Side-chain substitutions in a nanobody designed against FliL

The starting design was a 126-residue nanobody modelled against the flagellar protein FliL of Clostridium ljungdahlii. Its long CDR3 loop lay along the edge of a target strand, while CDR1, CDR2 and part of the framework rested on the neighbouring helical surface. All structures and judgements of binding here came from computation, not from experiment.

Target sequence, possibly one domain of the protein: MNLADEGGNRYLKVAVYLGFNDKKLTSELTAKKPIVTDAVIQILRTKKAADISAKNMNNIKLEIIQKINPMLEKGQLNNVYFTDIIIQ

Starting nanobody: DVQLVESGGGLVQAGGSLRLSCAASGFTFSSYAMYWGRQAPGKGREWVSGISADGKYTAYASSVKGRFTISRDNAKNTLYLQMNNLKPEDTALYYCVKDRLPPPPGYLPLFAEDYWGQGTQVTVSS

The two are predicted to dock like this:
């Protein structure tokens, strides 16, 4: 996805996982994958390449959790994981 | 082998309706959440709708909520998308999508490899 850097020339590749403890949330989250994926993309699209750092990633994870948890009826997320981070 | 065969696409005027079907084979359909995705010309793939394995939970992208209805018939191994009040921006190749594995306990991969069918074209004229 393209990042918010001036000129639109920075691109992010990342694997994202939503973490939770409550088994009841599994069915709801899998069905809601389209809306939770859109929410994550919207948040990441607002970031500049400089914002994607180990120090700032916890703030981005918290933002994602705060955006998604109100959408959920059967439980709450307890973490977000980023892997395979590549900025081009 | 997993096979997902979409049908029901076509040319329709704005405001019209179409019903897409996806015939699934090669896996236990009732054990997997299923999705519809789409790709408009010159754009990336976009998730449209999802439904849980038992059909109890559904979800929609904001752009289609209130106009599209996802459903499934687990006895017929078929996924459906009822599309009403179609708009030109709904023009896309529509894909039936299966999770690679049954939902794992404790996490949801958002951009994991999933099985995508060949797609059925929907063209909405103004």
């Amino acid at each position: 996805m393209n990042l918010a850097d001036e000129g639109g020339n920075r691109y992010l590749k990342v694997a994202v996982y939503l973490g939770f403890n409550d088994k009841k949330l599994t069915s709801e989250l899998t069905a809601k994958k389209p809306i939770v994926t859109d929410a994550v993309i919207q948040i990441l699209r607002t970031k500049k390449a400089a914002d994607i750092s180990a120090k700032n990633m916890n703030n981005i994870k918290l933002e994602i959790i705060q955006k998604i948890n109100p959408m959920l009826e059967k439980g709450q997320l307890n973490n977000v994981y980023f892997t395979d981070i590549i900025i081009q | 082998d997993v096979q997902l065969v979409e049908s029901g696409g076509g040319l329709v005027q704005a405001g019209g309706s179409l019903r897409l079907s996806c015939a699934a084979s090669g896996f236990t359909f009732s054990s997997y959440a299923m999705y519809w995705g789409r790709q408009a010309p010159g754009k990336g793939r976009e998730w449209v709708s999802g439904i849980s394995a038992d059909g109890k939970y559904t979800a929609y992208a904001s752009s289609v909520k209130g106009r599209f209805t996802i459903s499934r018939d687990n006895a017929k191994n078929t996924l459906y998308l009822q599309m009403n009040n179609l708009k030109p921006e709904d023009t896309a190749l529509y894909y039936c999508v299966k999770d690679r594995l049954p939902p794992p306990p404790g996490y949801l991969p958002l951009f994991a490899e999933d099985y995508w069918g060949q797609g059925t074209q929907v063209t909405v004229s103004s």

Residues are numbered sequentially along each chain, not by an antibody convention. Binder Gly106, Leu108 and Leu110 formed backbone hydrogen bonds with target Phe20, Leu18 and Val16, respectively, much like an extra strand on a sheet. Binder Leu108, Leu110 and Phe111 placed their side chains between that strand and the helical surface. There, binder Tyr35 and Trp47 lay against target Lys33 and Pro34, and binder Asp99 and Asp114 formed salt bridges with the same lysine. Each trial altered the binder and was compared with the running best, initially this design.

Trial 1 made Pro105→Asp + Pro109→Ile in CDR3. Pro105 had no steady target contact, and Pro109 rested on target Tyr17. The pair was predicted to be tolerated, with no clear change, and was not carried forward. Asp105 found no steady partner, Ile109 stayed on Tyr17, and binder Leu110 traded its packing on target Val16 for Lys33. Neither proline seemed essential to the loop's fit.

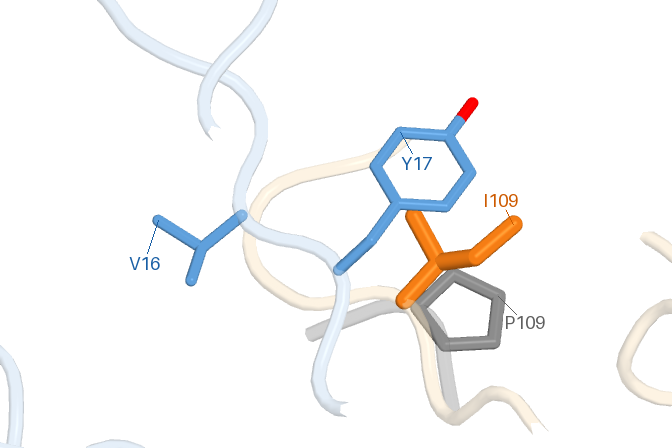
Pro109→Ile, with the old side chain in gray, the new one in orange, and target Val16 and Tyr17 in blue. In every panel, a dashed line is a polar contact in that particular model; some don't hold up in repeat predictions, and the text doesn't count them.

Trial 2 combined Pro103→Asp + Tyr107→His. In CDR3, Pro103 lay against target Thr30, while Tyr107 only grazed target Leu18, Gly19 and Phe20. This was predicted to be damaging. The binder could not be placed confidently, so there were no new contacts to interpret. Replacing a rigid, nonpolar ring with a charge may have unsettled the loop, though the histidine could also have contributed.

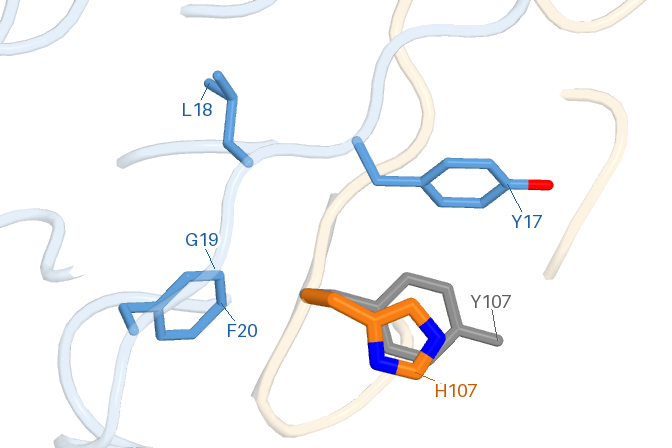
Tyr107→His beside target Tyr17, Leu18, Gly19 and Phe20.

Trial 3 tested Pro105→Arg + Phe111→Leu. Pro105 had no regular partner, whereas Phe111, further along CDR3, touched target Val16, Thr37 and Ile41. The prediction was that the substitutions were damaging, and the pose became uncertain. Leucine is hydrophobic but smaller than phenylalanine and may have filled this patch less well; an effect of the arginine could not be excluded.

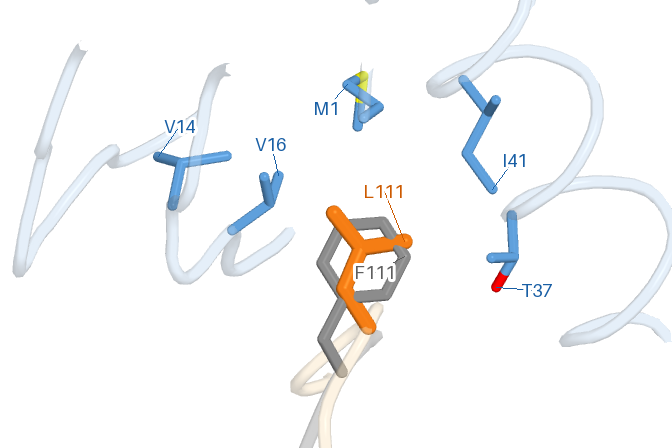
Phe111→Leu among target Met1, Val14, Val16, Thr37 and Ile41.

Trial 4 introduced Tyr35→His + Pro109→Asp. Tyr35 of CDR1 hydrogen-bonded to the backbone of target Thr30 and lay against Thr30, Lys33 and Pro34, while Pro109 met target Tyr17. Together they were predicted to be severely damaging, and no reliable complex emerged. The shorter histidine may have failed to reach the target backbone, and aspartate put a charge where a nonpolar ring had faced an aromatic one.

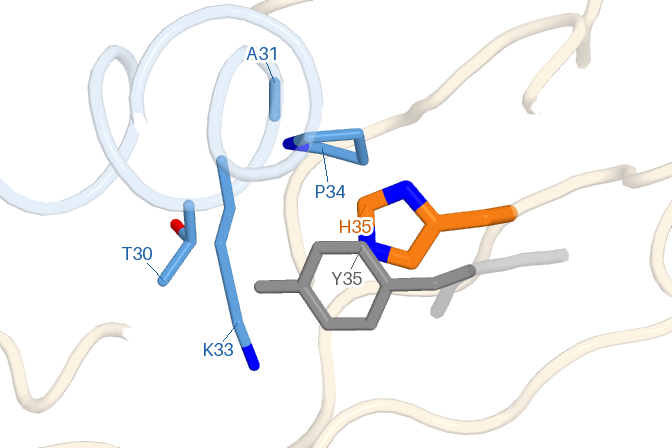
Tyr35→His near target Thr30, Ala31, Lys33 and Pro34.

Trial 5 made Leu108→Ile + Leu110→Phe in the strand-like part of CDR3. Besides their backbone bonds, Leu108 contacted target Leu18, Leu29, Thr30 and Lys33, and Leu110 contacted target Val16, Leu18 and Val40. A strongly damaging effect was predicted, without a dependable pose. Both replacements were hydrophobic, so shape was the likelier problem: isoleucine branches next to the backbone, and phenylalanine needs more room.

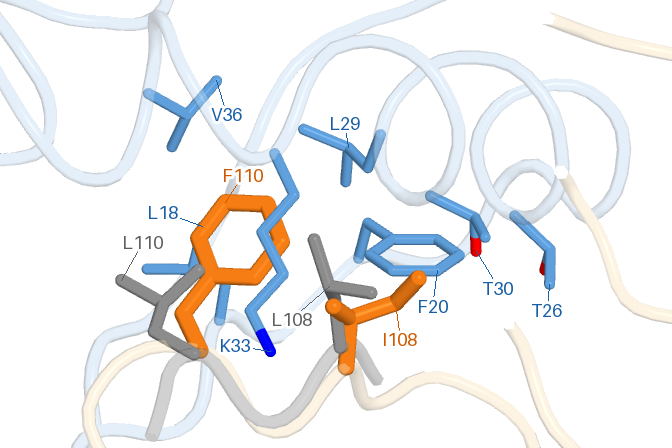
Leu108→Ile + Leu110→Phe with target Leu18, Phe20, Leu29, Thr30, Lys33 and Val36.

Trial 6 paired Gly50→Ser + Tyr107→Asn. Gly50 of CDR2 lay just within reach of target Ala31 and Pro34, and Tyr107 brushed the target from Leu18 to Phe20. The pair was predicted to be severely damaging, leaving the binder's position unresolved. Such light contacts did not explain so large an effect, although there may have been little room for a side chain at position 50.

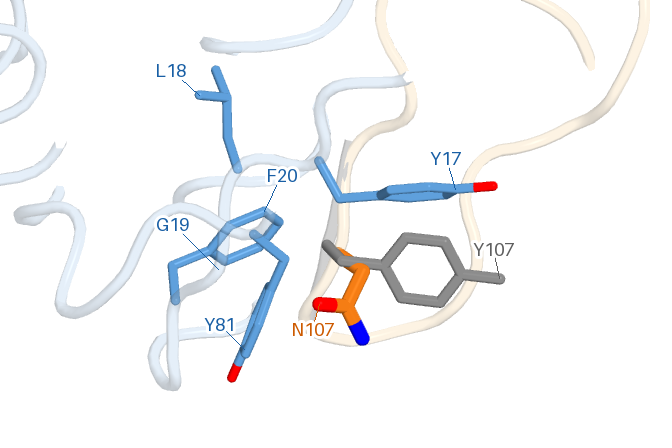
Tyr107→Asn with target Tyr17, Leu18, Gly19, Phe20 and Tyr81.

Trial 7 tested Leu108→Ile + Leu110→Met, at the leucines whose backbones paired with target Leu18 and Val16. This too was predicted to be strongly damaging, and it gave no trustworthy pose. Flexible methionine in place of phenylalanine did not rescue the combination. The isoleucine shared with trial 5 was a plausible cause, but it was never tested alone.

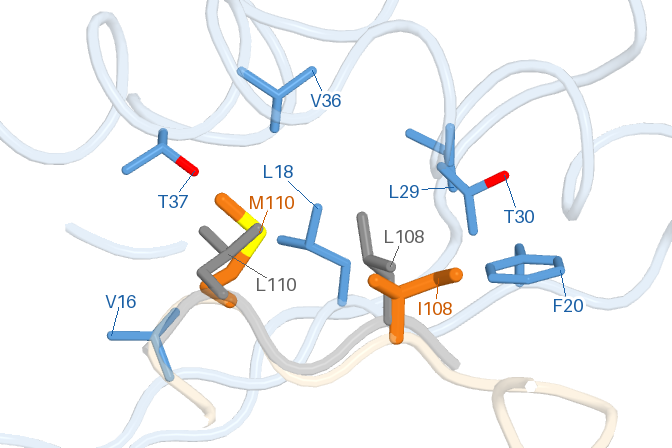
Leu108→Ile + Leu110→Met with target Val16, Leu18, Leu29, Thr30, Val36 and Thr37.

Trial 8 combined Gly106→Leu + Pro109→Ile. Gly106 of CDR3 bonded through its backbone to target Phe20, and Pro109 touched target Tyr17. The change was predicted to be damaging, with no clear placement of the binder. Because Ile109 had been tolerated in trial 1, suspicion fell on the loss of glycine, which can adopt backbone angles that are unfavorable for other residues.

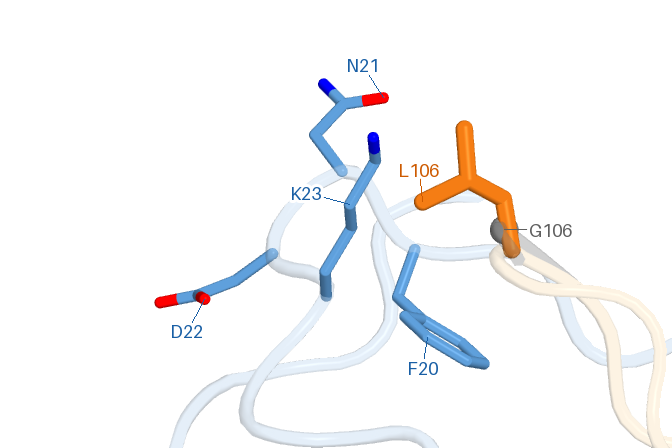
Gly106→Leu beside target Phe20, Asn21, Asp22 and Lys23.

Trial 9 introduced Tyr35→Ser + Leu108→Asn. Both original residues touched target Thr30 and Lys33, and Leu108 also reached target Leu18 and Leu29. The computation marked these substitutions as severely damaging and settled on no firm pose. Serine probably left the tyrosine's space unfilled, while asparagine brought a polar amide to a largely nonpolar site. Either might have sufficed.

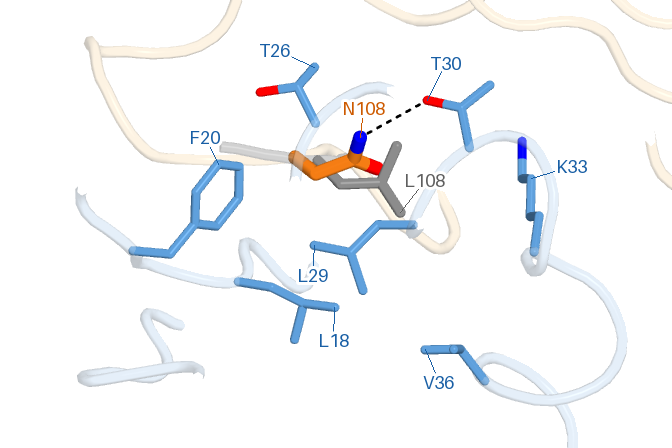
Leu108→Asn among target Leu18, Phe20, Leu29, Thr30, Lys33 and Val36.

Trial 10 made Tyr35→Leu + Gly106→Phe, replacing residues that hydrogen-bonded to the target backbone at Thr30 and Phe20, respectively. It was predicted to be highly damaging, and the new contacts could not be established. Leucine has no hydroxyl to offer, and a bulky ring at position 106 may have disturbed the start of the strand pairing.

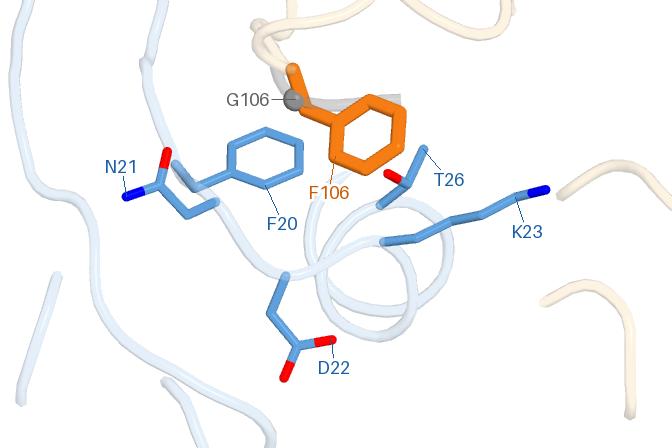
Gly106→Phe near target Phe20, Asn21, Asp22, Lys23 and Thr26.

Trial 11 paired Tyr57→Phe + Pro109→Ile. Tyr57 of CDR2 lay against target Ser27, Glu28 and Lys74, and Pro109 against target Tyr17. The pair was predicted to be advantageous and gave a new running best. Both replacements kept their predecessors' partners, while binder Leu110 shifted its packing from target Val16 to Val36. The hydroxyl at position 57 appeared dispensable, but the nearly unchanged contacts did not explain the gain, and neither substitution had been isolated.

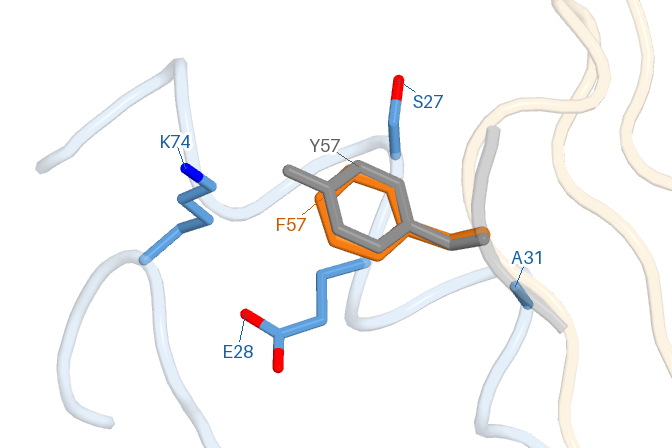
Tyr57→Phe with target Ser27, Glu28, Ala31 and Lys74.

Trial 12 applied Ser52→Leu + Phe111→Ser to the design now carrying Phe57 and Ile109. Ser52 of CDR2 touched target Ser27, and Phe111 sat among target Met1, Val14, Val16, Thr37, Val40 and Ile41. A severely damaging result was predicted, with the pose in doubt. As in trial 3, a smaller residue at position 111 probably left hydrophobic surface uncovered. Leucine at 52 may also have crowded the helix.

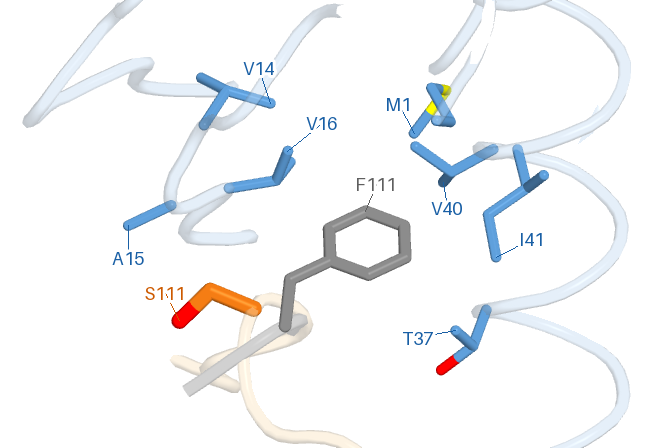
Phe111→Ser among target Met1, Val14, Val16, Thr37, Val40 and Ile41.

Trial 13 tested Leu110→Pro + Asp114→Leu in CDR3. Leu110 bonded to the backbone of target Val16 and contacted target Leu18, Val36 and Val40, while Asp114 formed a salt bridge with target Lys33. These substitutions were predicted to be strongly damaging, and no convincing complex was modelled. Either could have been responsible, since proline lacks the backbone amide hydrogen used in strand pairing and leucine cannot form a salt bridge.

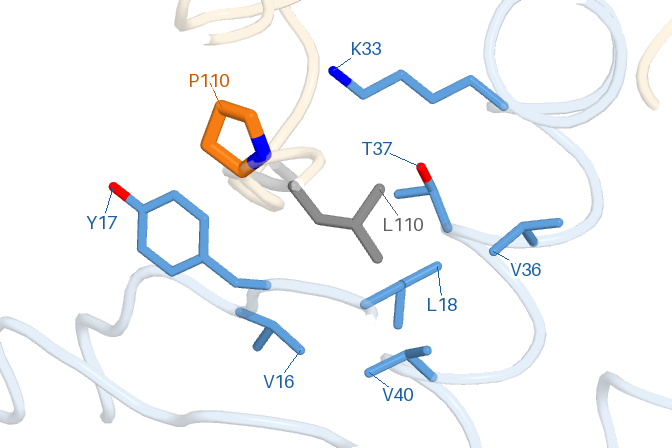
Leu110→Pro with target Val16, Tyr17, Leu18, Lys33, Val36, Thr37 and Val40.

Trial 14 introduced Pro104→Ser + Pro105→Asp, at adjacent CDR3 prolines with no steady target contact. The change was predicted to be advantageous, and both substitutions joined the running best. Asp105 now lay against target Lys23 and hydrogen-bonded to target Thr26, while Ser104 skimmed target Phe20 and Thr26. Binder Pro103 and Leu110 regained contact with the side of target Thr30 and Val16, respectively, and binder Tyr107 lost contact with target Gly19 and Tyr81. The same aspartate had found no partner in trial 1. Serine may have freed the loop to bring it to the target, although the two designs also differed at position 57.

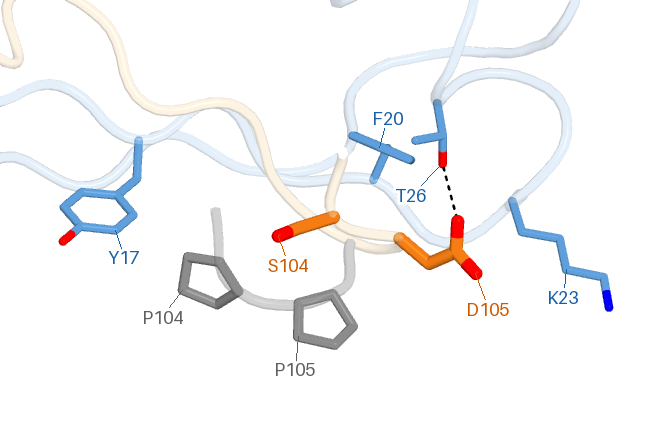
Pro104→Ser + Pro105→Asp near target Tyr17, Phe20, Lys23 and Thr26.

Trial 15 combined Tyr35→Leu + Phe57→Leu. Tyr35 bonded to the backbone of target Thr30 and covered target Lys33 and Pro34, while Phe57 met target Ser27, Glu28 and Lys74. Removing both rings was predicted to be severely damaging and left no reliable pose. Every replacement of Tyr35 had accompanied a large decline, suggesting a need for its ring or hydroxyl, though each came with a second substitution.

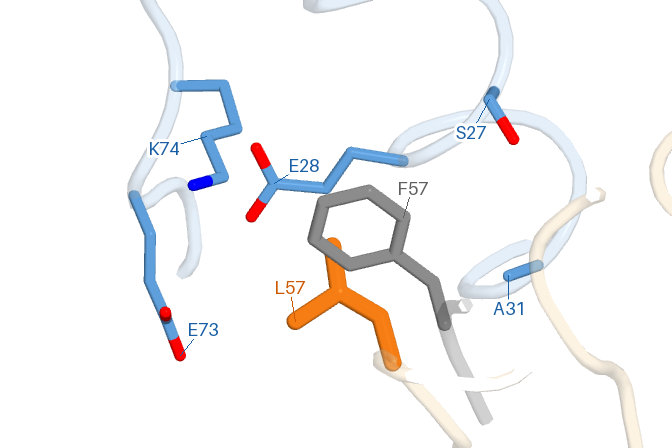
Phe57→Leu beside target Ser27, Glu28, Ala31, Glu73 and Lys74.

Trial 16 made the single substitution Ile109→Leu, at the CDR3 position resting on target Tyr17. It was predicted to be advantageous and was kept. Leu109 touched the same tyrosine, so the contacts alone did not account for the gain. Moving the branch point away from the backbone may have let the side chain fit the ring more comfortably.

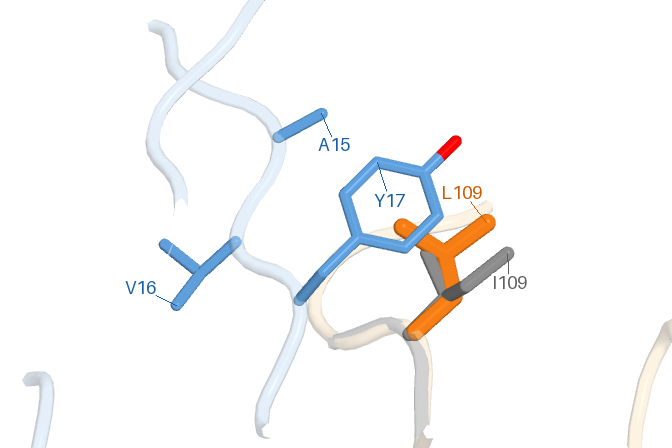
Ile109→Leu with target Ala15, Val16 and Tyr17.

The design from trial 16 was the best overall, carrying Tyr57→Phe + Pro104→Ser + Pro105→Asp + Pro109→Leu. Together these were predicted to be strongly advantageous over the start, and the interface was modelled with confidence.

Final nanobody: DVQLVESGGGLVQAGGSLRLSCAASGFTFSSYAMYWGRQAPGKGREWVSGISADGKFTAYASSVKGRFTISRDNAKNTLYLQMNNLKPEDTALYYCVKDRLPPSDGYLLLFAEDYWGQGTQVTVSS

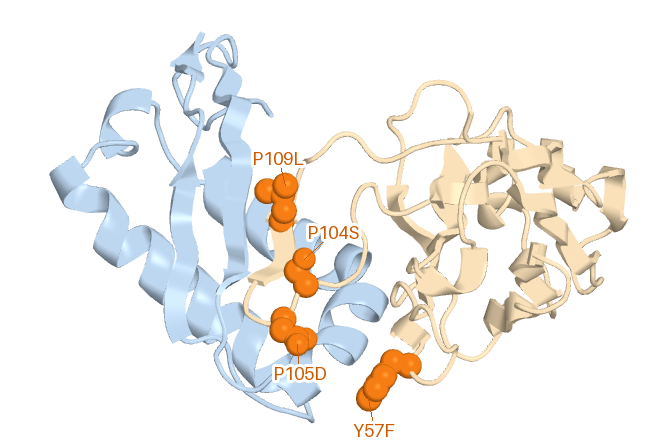
The whole final complex, with the target in pale blue, the binder in pale orange and the side chains that differ from the start as orange spheres.

Against this target, the predictions favored a CDR3 that paired with the target backbone at Val16, Leu18 and Phe20 and filled the adjoining hydrophobic surface. In the binder, that meant glycine at 106, leucines at 108 and 110, and a large aromatic side chain at 111. At 109, facing target Tyr17, leucine was preferred to isoleucine, the only preference shown by a lone substitution. Along the helical surface, the favored designs kept binder Tyr35 bonded to target Thr30, and binder Asp99 and Asp114 paired with target Lys33. The best also had phenylalanine at 57, and serine and aspartate at 104 and 105, with the acid reaching target Lys23 and Thr26.

The predictions disfavored designs that replaced binder Tyr35 or Tyr107, added bulk at Gly106, reshaped Leu108 and Leu110, shrank Phe111, or put proline into the paired strand. Each of these warnings came from paired substitutions, so the blame remained an inference. The predicted gains came from changes around the hydrophobic centre of the interface that left its side chains and the backbone pairing in place.